The target is a penicillin-binding C-terminal domain-containing protein from Actinomycetota, possibly a single domain of it: MFPLPGDTVVRQTAIEIDLPVGYELDLFVDGIRIPAAEIGVTEATGVRIWQPGPFSLFAAWTPGDHSVEISWERIGGGAVDRGEFRWTFRVV

The starting design is a 93-residue minibinder: SERELRRKVDRALEIFFEAVRKSLKKNISKEAKEEYGIIEYRLNLIRKLYKEGELSPKNAAQLLKPVYDIIKSVADEFNDDEAKEIAERYLNN

The site consists mostly of target loops. One stretch, G53 to A59, offers backbone groups for hydrogen bonding alongside the nonpolar side chains of P54, F55, L57 and F58. Another supplies the hydrophobic I32 and the positively charged R33.

From the binder's second helix, I38 rests against target P54 and F55, Y41 against F55, and L45 and L49 against L57. Binder R42, on the same helix, hydrogen-bonds to the backbone of target G53, P54 and S56 and lies against A59. In the following loop, binder E54 forms a salt bridge with target R33. On the third helix, N59 meets target I32, while L63 nestles among I32, L57 and F58.

All structures here are predicted, and each verdict on binding is computed from them, not measured. Every candidate makes mutations in the parent, meaning the best binder design so far.

What does L49I do in the second helix? Predicted affinity decreases. Leucine and isoleucine both sit against target L57, so the contacts do not explain the difference. Isoleucine branches closer to the backbone and may fit this helical position less comfortably. The starting design remains the parent.

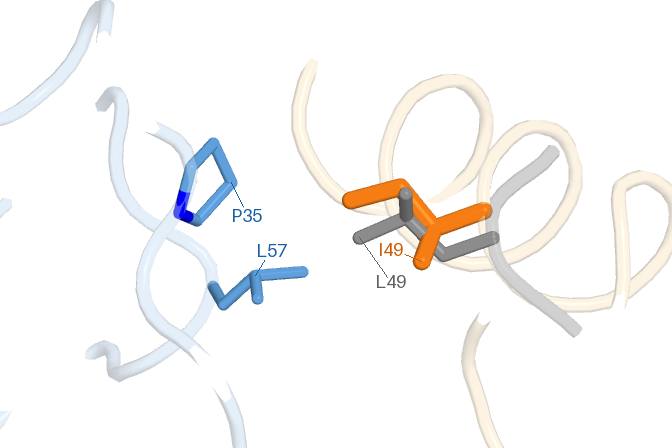
Binder mutation L49I is shown beside target P35 and L57, with the old side chain gray, the new one orange and target residues blue. Each close-up shows one of several predicted models, with close polar atoms joined by dashes; the text follows the consensus of the predictions, so the two can differ.

How does L49I+L63I fare? This candidate is expected to be a much weaker binder and is dropped. It has no reliable placement on the target, whereas the parent seats L63 among target I32, L57 and F58. Since L49I alone costs less, the extra damage points to L63I, at least in this pairing, and suggests that shape matters there as well as hydrophobicity.

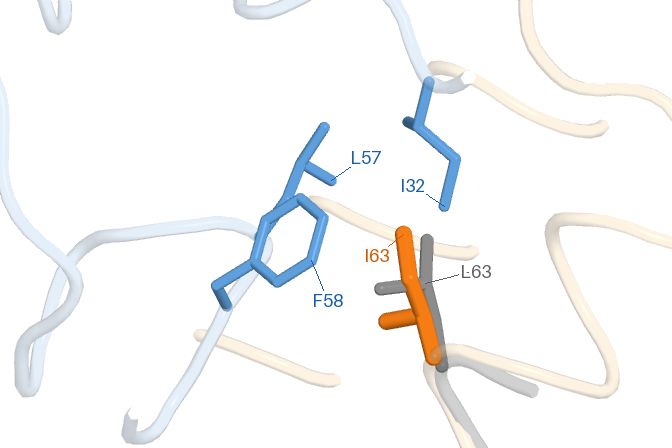
Binder mutation L63I is shown with target I32, L57 and F58.

What follows from R42Q+I70L? The pair is predicted to weaken binding, so the parent stays. Binder Q42 still reaches target A59 and the backbone of G53, but loses the hydrogen bonds to P54 and S56. Binder position 70, in the third helix, only grazes target A59 before and after, and binder L55 gains contact with target L57. The lost bonds are a plausible cost, though neither mutation is tested alone.

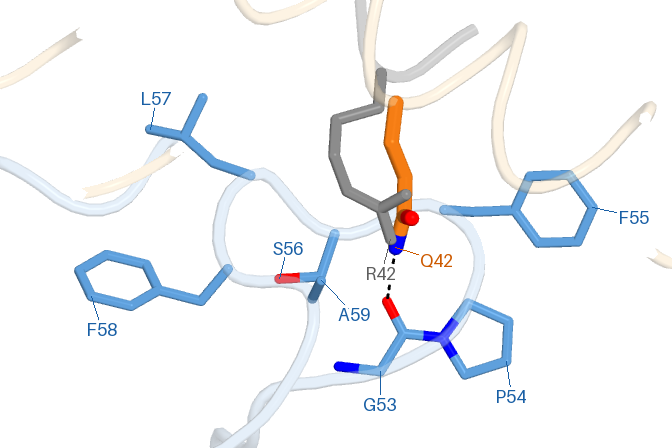
Binder mutation R42Q appears beside the target loop from G53 to A59.

Does R42N+L49Q change the picture? Predicted affinity stays about the same, and the pair is not kept. Binder N42 hydrogen-bonds to the backbone of target S56 and L57 in place of arginine's contacts, and Q49 still leans on L57. Elsewhere, binder L45, P66 and I70 gain contact with target S56, T62 and A59 respectively, while binder I38 loses target F55. This rearrangement may make up for the missing arginine.

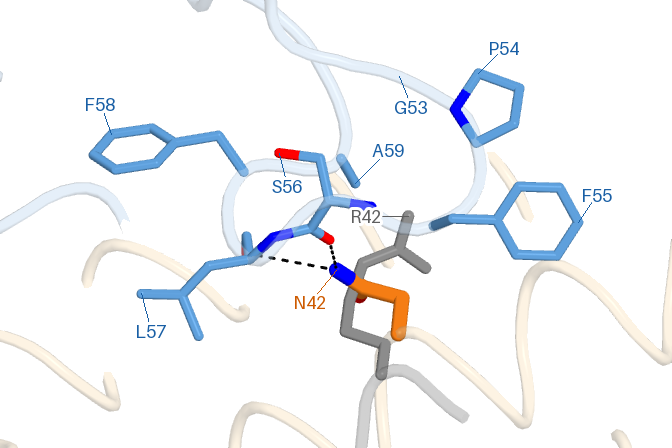
Binder mutation R42N is drawn with target residues G53 to A59.

What is the effect of I46L, in the second helix? It is expected to give a weaker binder and is set aside. Binder I46 only brushes target L57, whereas leucine settles against it. The contacts leave the loss unexplained, and show that closer packing need not improve a prediction.

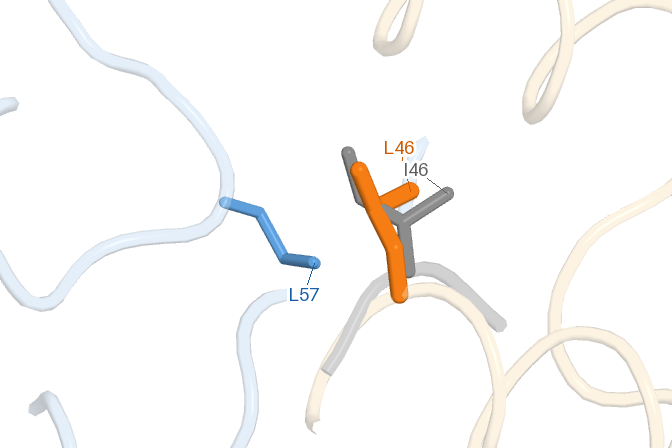
Binder mutation I46L is shown next to target L57.

What happens with I38P+D81P? Predicted affinity increases, and this candidate becomes the parent. Binder P38 lies against target P54 and F55, as isoleucine does, while position 81 in the fourth helix has no lasting contact in either form. Proline's compact ring may suit the target's proline and aromatic rings, or either mutation may usefully stiffen the binder's backbone. The credit cannot be divided between them.

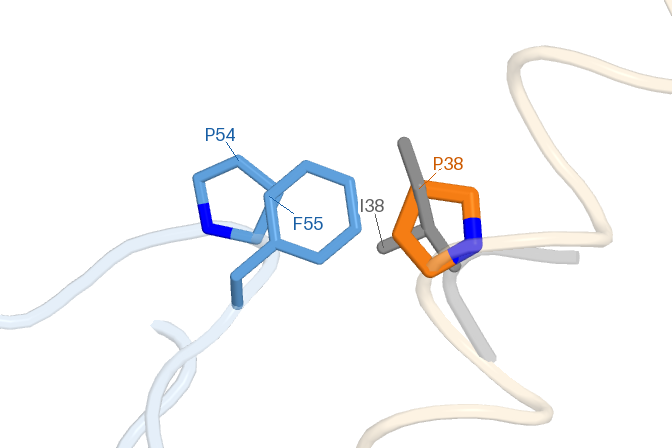
Binder mutation I38P appears with target P54 and F55.

How does P38M+Y41F compare with this parent? It is predicted to weaken binding greatly and is discarded. Binder M38 still meets target P54 and F55, and F41 still meets F55, so the contact partners offer no explanation. Trading a rigid ring for a flexible chain, removing the tyrosine hydroxyl, or both could be responsible.

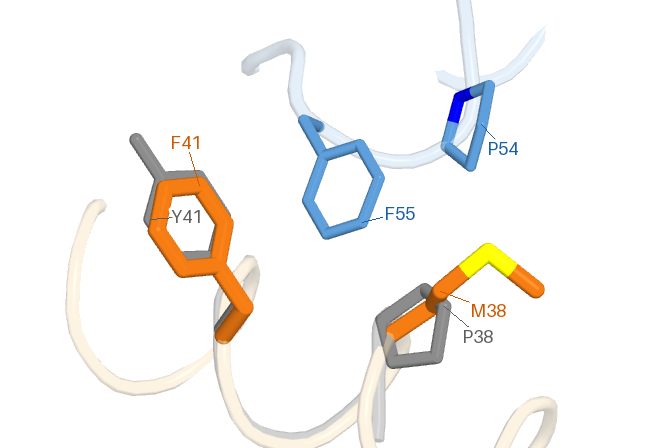
Binder mutations P38M+Y41F are shown against target P54 and F55.

Does S29P, in a binder loop, make a difference? Predicted affinity is essentially unchanged. Neither serine nor proline holds a contact with the target, and any stiffening of this loop seems to matter little. The parent keeps S29.

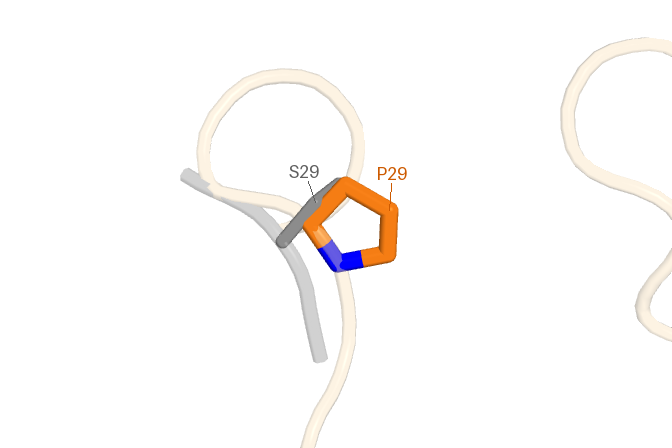
Binder mutation S29P is shown with no target residue near enough to draw.

What comes of R42I+L45M? Predicted affinity decreases sharply, and the parent stands. No dependable bound arrangement emerges, so the new contacts cannot be described. An isoleucine side chain cannot donate the hydrogen bonds that binder R42 gives to target G53, P54 and S56, which is one likely cost. Replacing binder L45, which rests on target L57, may also contribute.

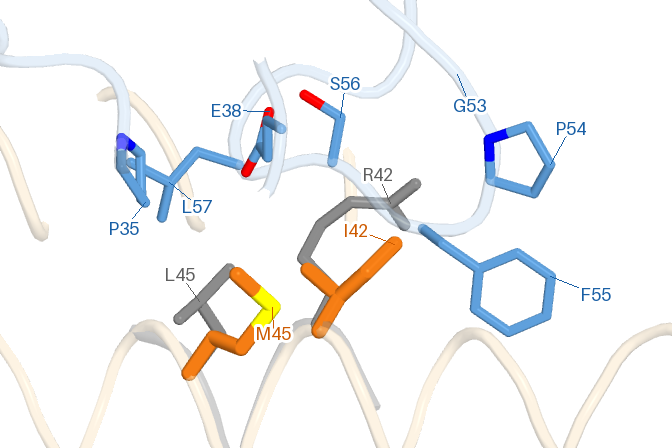
Binder mutations R42I+L45M are laid onto the parent's pose, near target P35, E38 and G53 to L57.

Where does L49Q+L63M lead? The candidate is expected to be a far weaker binder and is not carried forward. The parent's leucines cover target I32, L57 and F58 between them, but this variant cannot be placed with confidence. L49Q is tolerated alongside R42N, so suspicion falls on the longer, more flexible methionine at binder position 63, although the backgrounds differ.

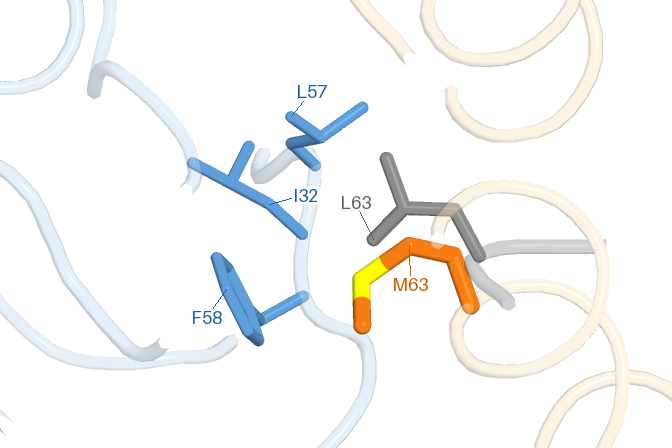
Binder mutation L63M is drawn among target I32, L57 and F58.

What about Q62R+S73A, both in the third helix? Predicted binding holds roughly level, and the parent is retained. Binder Q62 has no stable target contact, while the longer arginine just reaches target D30. Binder position 73 engages the target in neither form. Such a glancing approach to an acidic residue appears to add little.

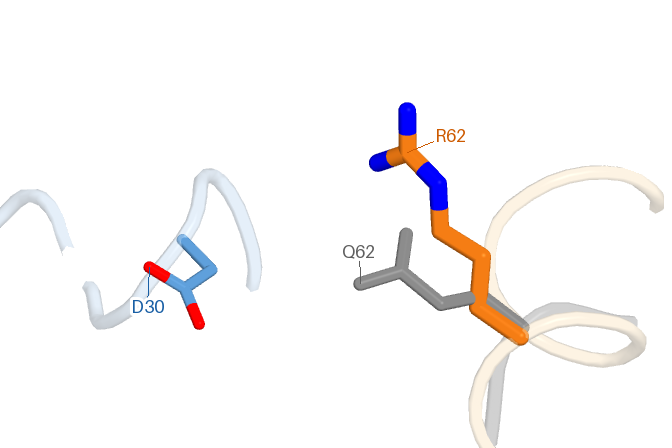
Binder mutation Q62R is shown near target D30.

How does the design respond to I46Y+L63I? The pair is predicted to weaken binding severely and is rejected. In the parent, binder I46 skims target L57 and L63 sits among I32, L57 and F58; the variant has no trustworthy pose. This echoes the earlier L63I candidate, though a bulky tyrosine could also crowd the interface.

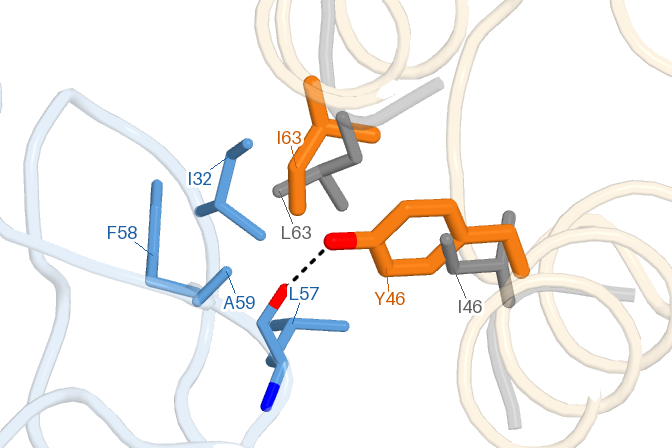
Binder mutations I46Y+L63I appear with target I32, L57, F58 and A59.

What does L63R+I70F bring? Predicted affinity decreases steeply, leaving the parent in place. The binder's position on the target is again uncertain. Arginine would put a charge where binder L63 meets the nonpolar target I32, L57 and F58, and phenylalanine adds bulk where binder I70 grazes target A59. Either could disrupt the fit.

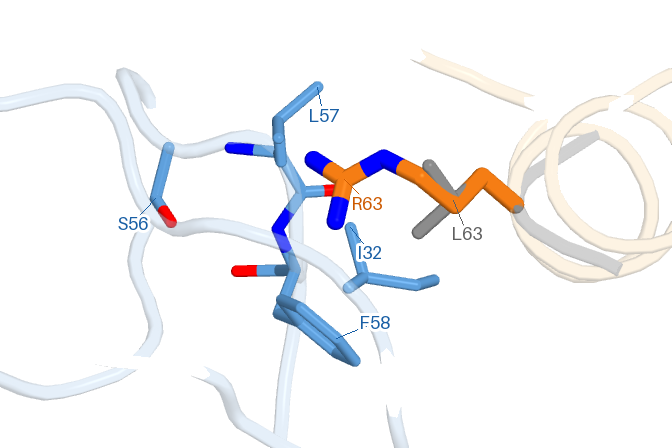
Binder mutation L63R is laid onto the parent's pose beside target I32, S56, L57 and F58.

What does Q62R do by itself? It is expected to bind about as well as the parent and is not adopted. Where glutamine makes no lasting contact, binder R62 hydrogen-bonds to the backbone of target D30. The bond may only repay the cost of displacing water and restraining a long side chain.

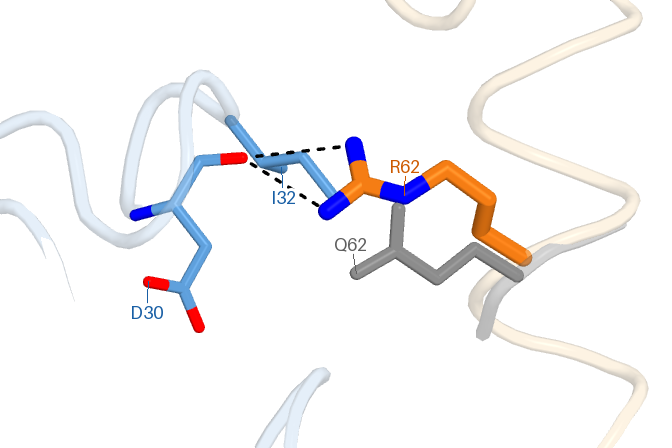
Binder mutation Q62R is drawn with target D30 and I32.

How does P66A, in the third helix, turn out? It is predicted to strengthen binding and joins I38P+D81P in the parent. Neither residue at binder position 66 holds a target contact, so the effect is probably indirect. Proline interrupts a helix's backbone hydrogen bonding, whereas alanine favors helices and may steady the one carrying binder N59 and L63.

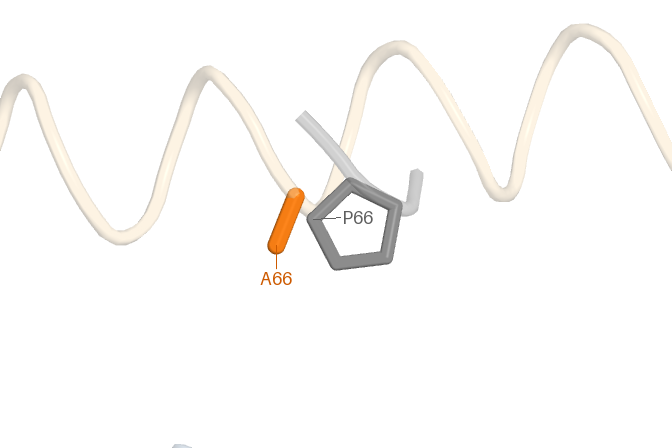
Binder mutation P66A appears without target residues, since none is close enough to draw.

What is the result of F17L+Q62R? This candidate is expected to be a stronger binder and becomes the parent. Binder Q62, which by now brushes target D30 and I32, gives way to an arginine that hydrogen-bonds to the D30 backbone and lies against I32. Position 17, in the binder's first helix, has no persistent target contact either way. Arginine's polar tip and hydrocarbon stem seem suited to this spot, but Q62R is neutral in the earlier parent, so the gain could come from F17L, from R62 in the presence of A66, or from both.

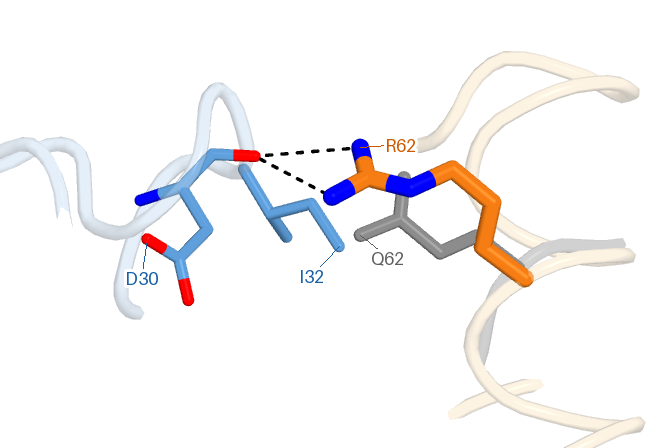
Binder mutation Q62R is shown alongside target D30 and I32.

Does K72V, in the third helix, have an effect? Predicted affinity remains much the same, and the parent keeps its lysine. Neither side chain engages the target consistently. Binder L63 loses its contact with target F58, apparently at little cost.

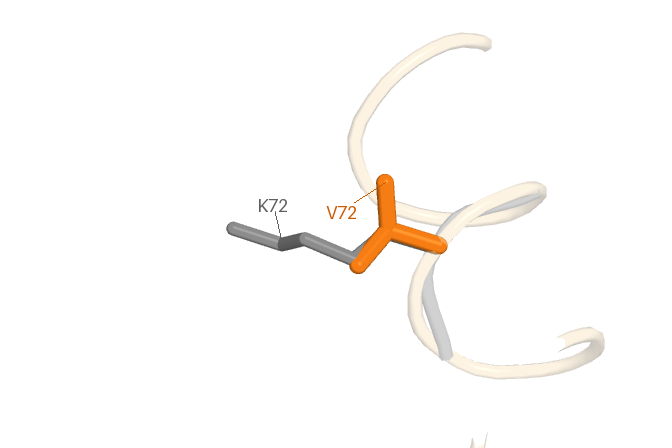
Binder mutation K72V is shown with no target residue in drawing range.

How does R42K perform? Predicted affinity decreases, and the parent keeps R42. Lysine preserves the hydrogen bonds to target G53, P54 and S56 and the contact with A59, but lacks the contact with L57 that arginine makes in this parent. Binder L63 also loses target F58, though the same loss is tolerated with K72V. Arginine's broad, flat end may therefore offer a fit that positive charge alone does not.

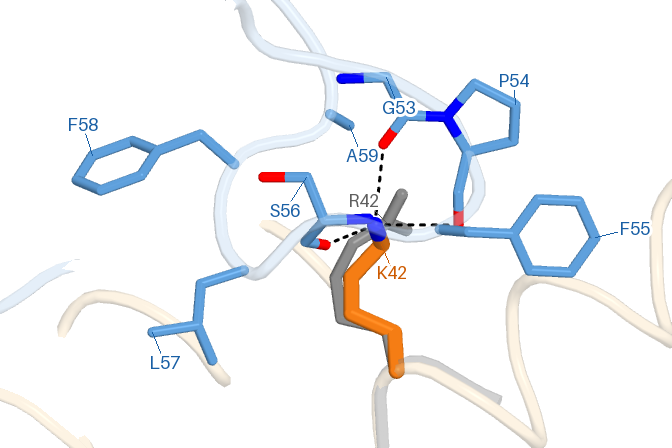
Binder mutation R42K appears beside target residues G53 to A59.

The best design carries F17L+I38P+Q62R+P66A+D81P. Its interface is modelled with confidence, and it is expected to be a much stronger binder than the starting design.

Its sequence is: SERELRRKVDRALEIFLEAVRKSLKKNISKEAKEEYGPIEYRLNLIRKLYKEGELSPKNAARLLKAVYDIIKSVADEFNDPEAKEIAERYLNN

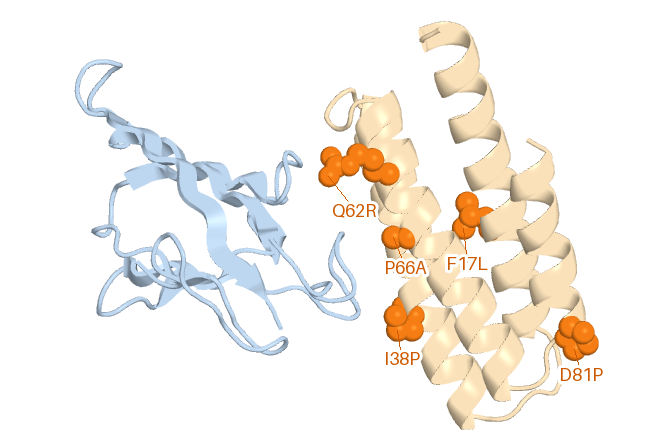
The whole final complex is shown with the target pale blue, the binder pale orange and the side chains that differ from the start as orange spheres.

Against this target, the predictions favor a binder that combines closely fitted nonpolar side chains with hydrogen bonds to loop backbone. On the second helix, that means P38 against target P54 and F55, Y41 against F55, and leucines at 45 and 49 against L57. Binder position 42 is best served by a hydrogen-bond donor that fits the G53 to A59 loop. Arginine does this, and asparagine paired with L49Q is the only alternative tried that holds level.

At the target's other loop, the favored design keeps the acidic binder E54 opposite R33. Binder N59 and R62 bond to the backbone of target G31 and D30 respectively, and both rest on I32. Leucine at binder position 63 bridges the two loops, and every candidate replacing it is predicted to bind far more weakly, although each carries a second mutation. Away from direct contact, the predictions prefer alanine to proline at binder position 66, while L17 and P81 are retained without separate evidence of benefit.

The predictions argue against replacing binder L63, against P38M+Y41F and R42I+L45M, and against assuming that a conservative swap is safe: L49I, I46L and R42K each lower predicted affinity on their own.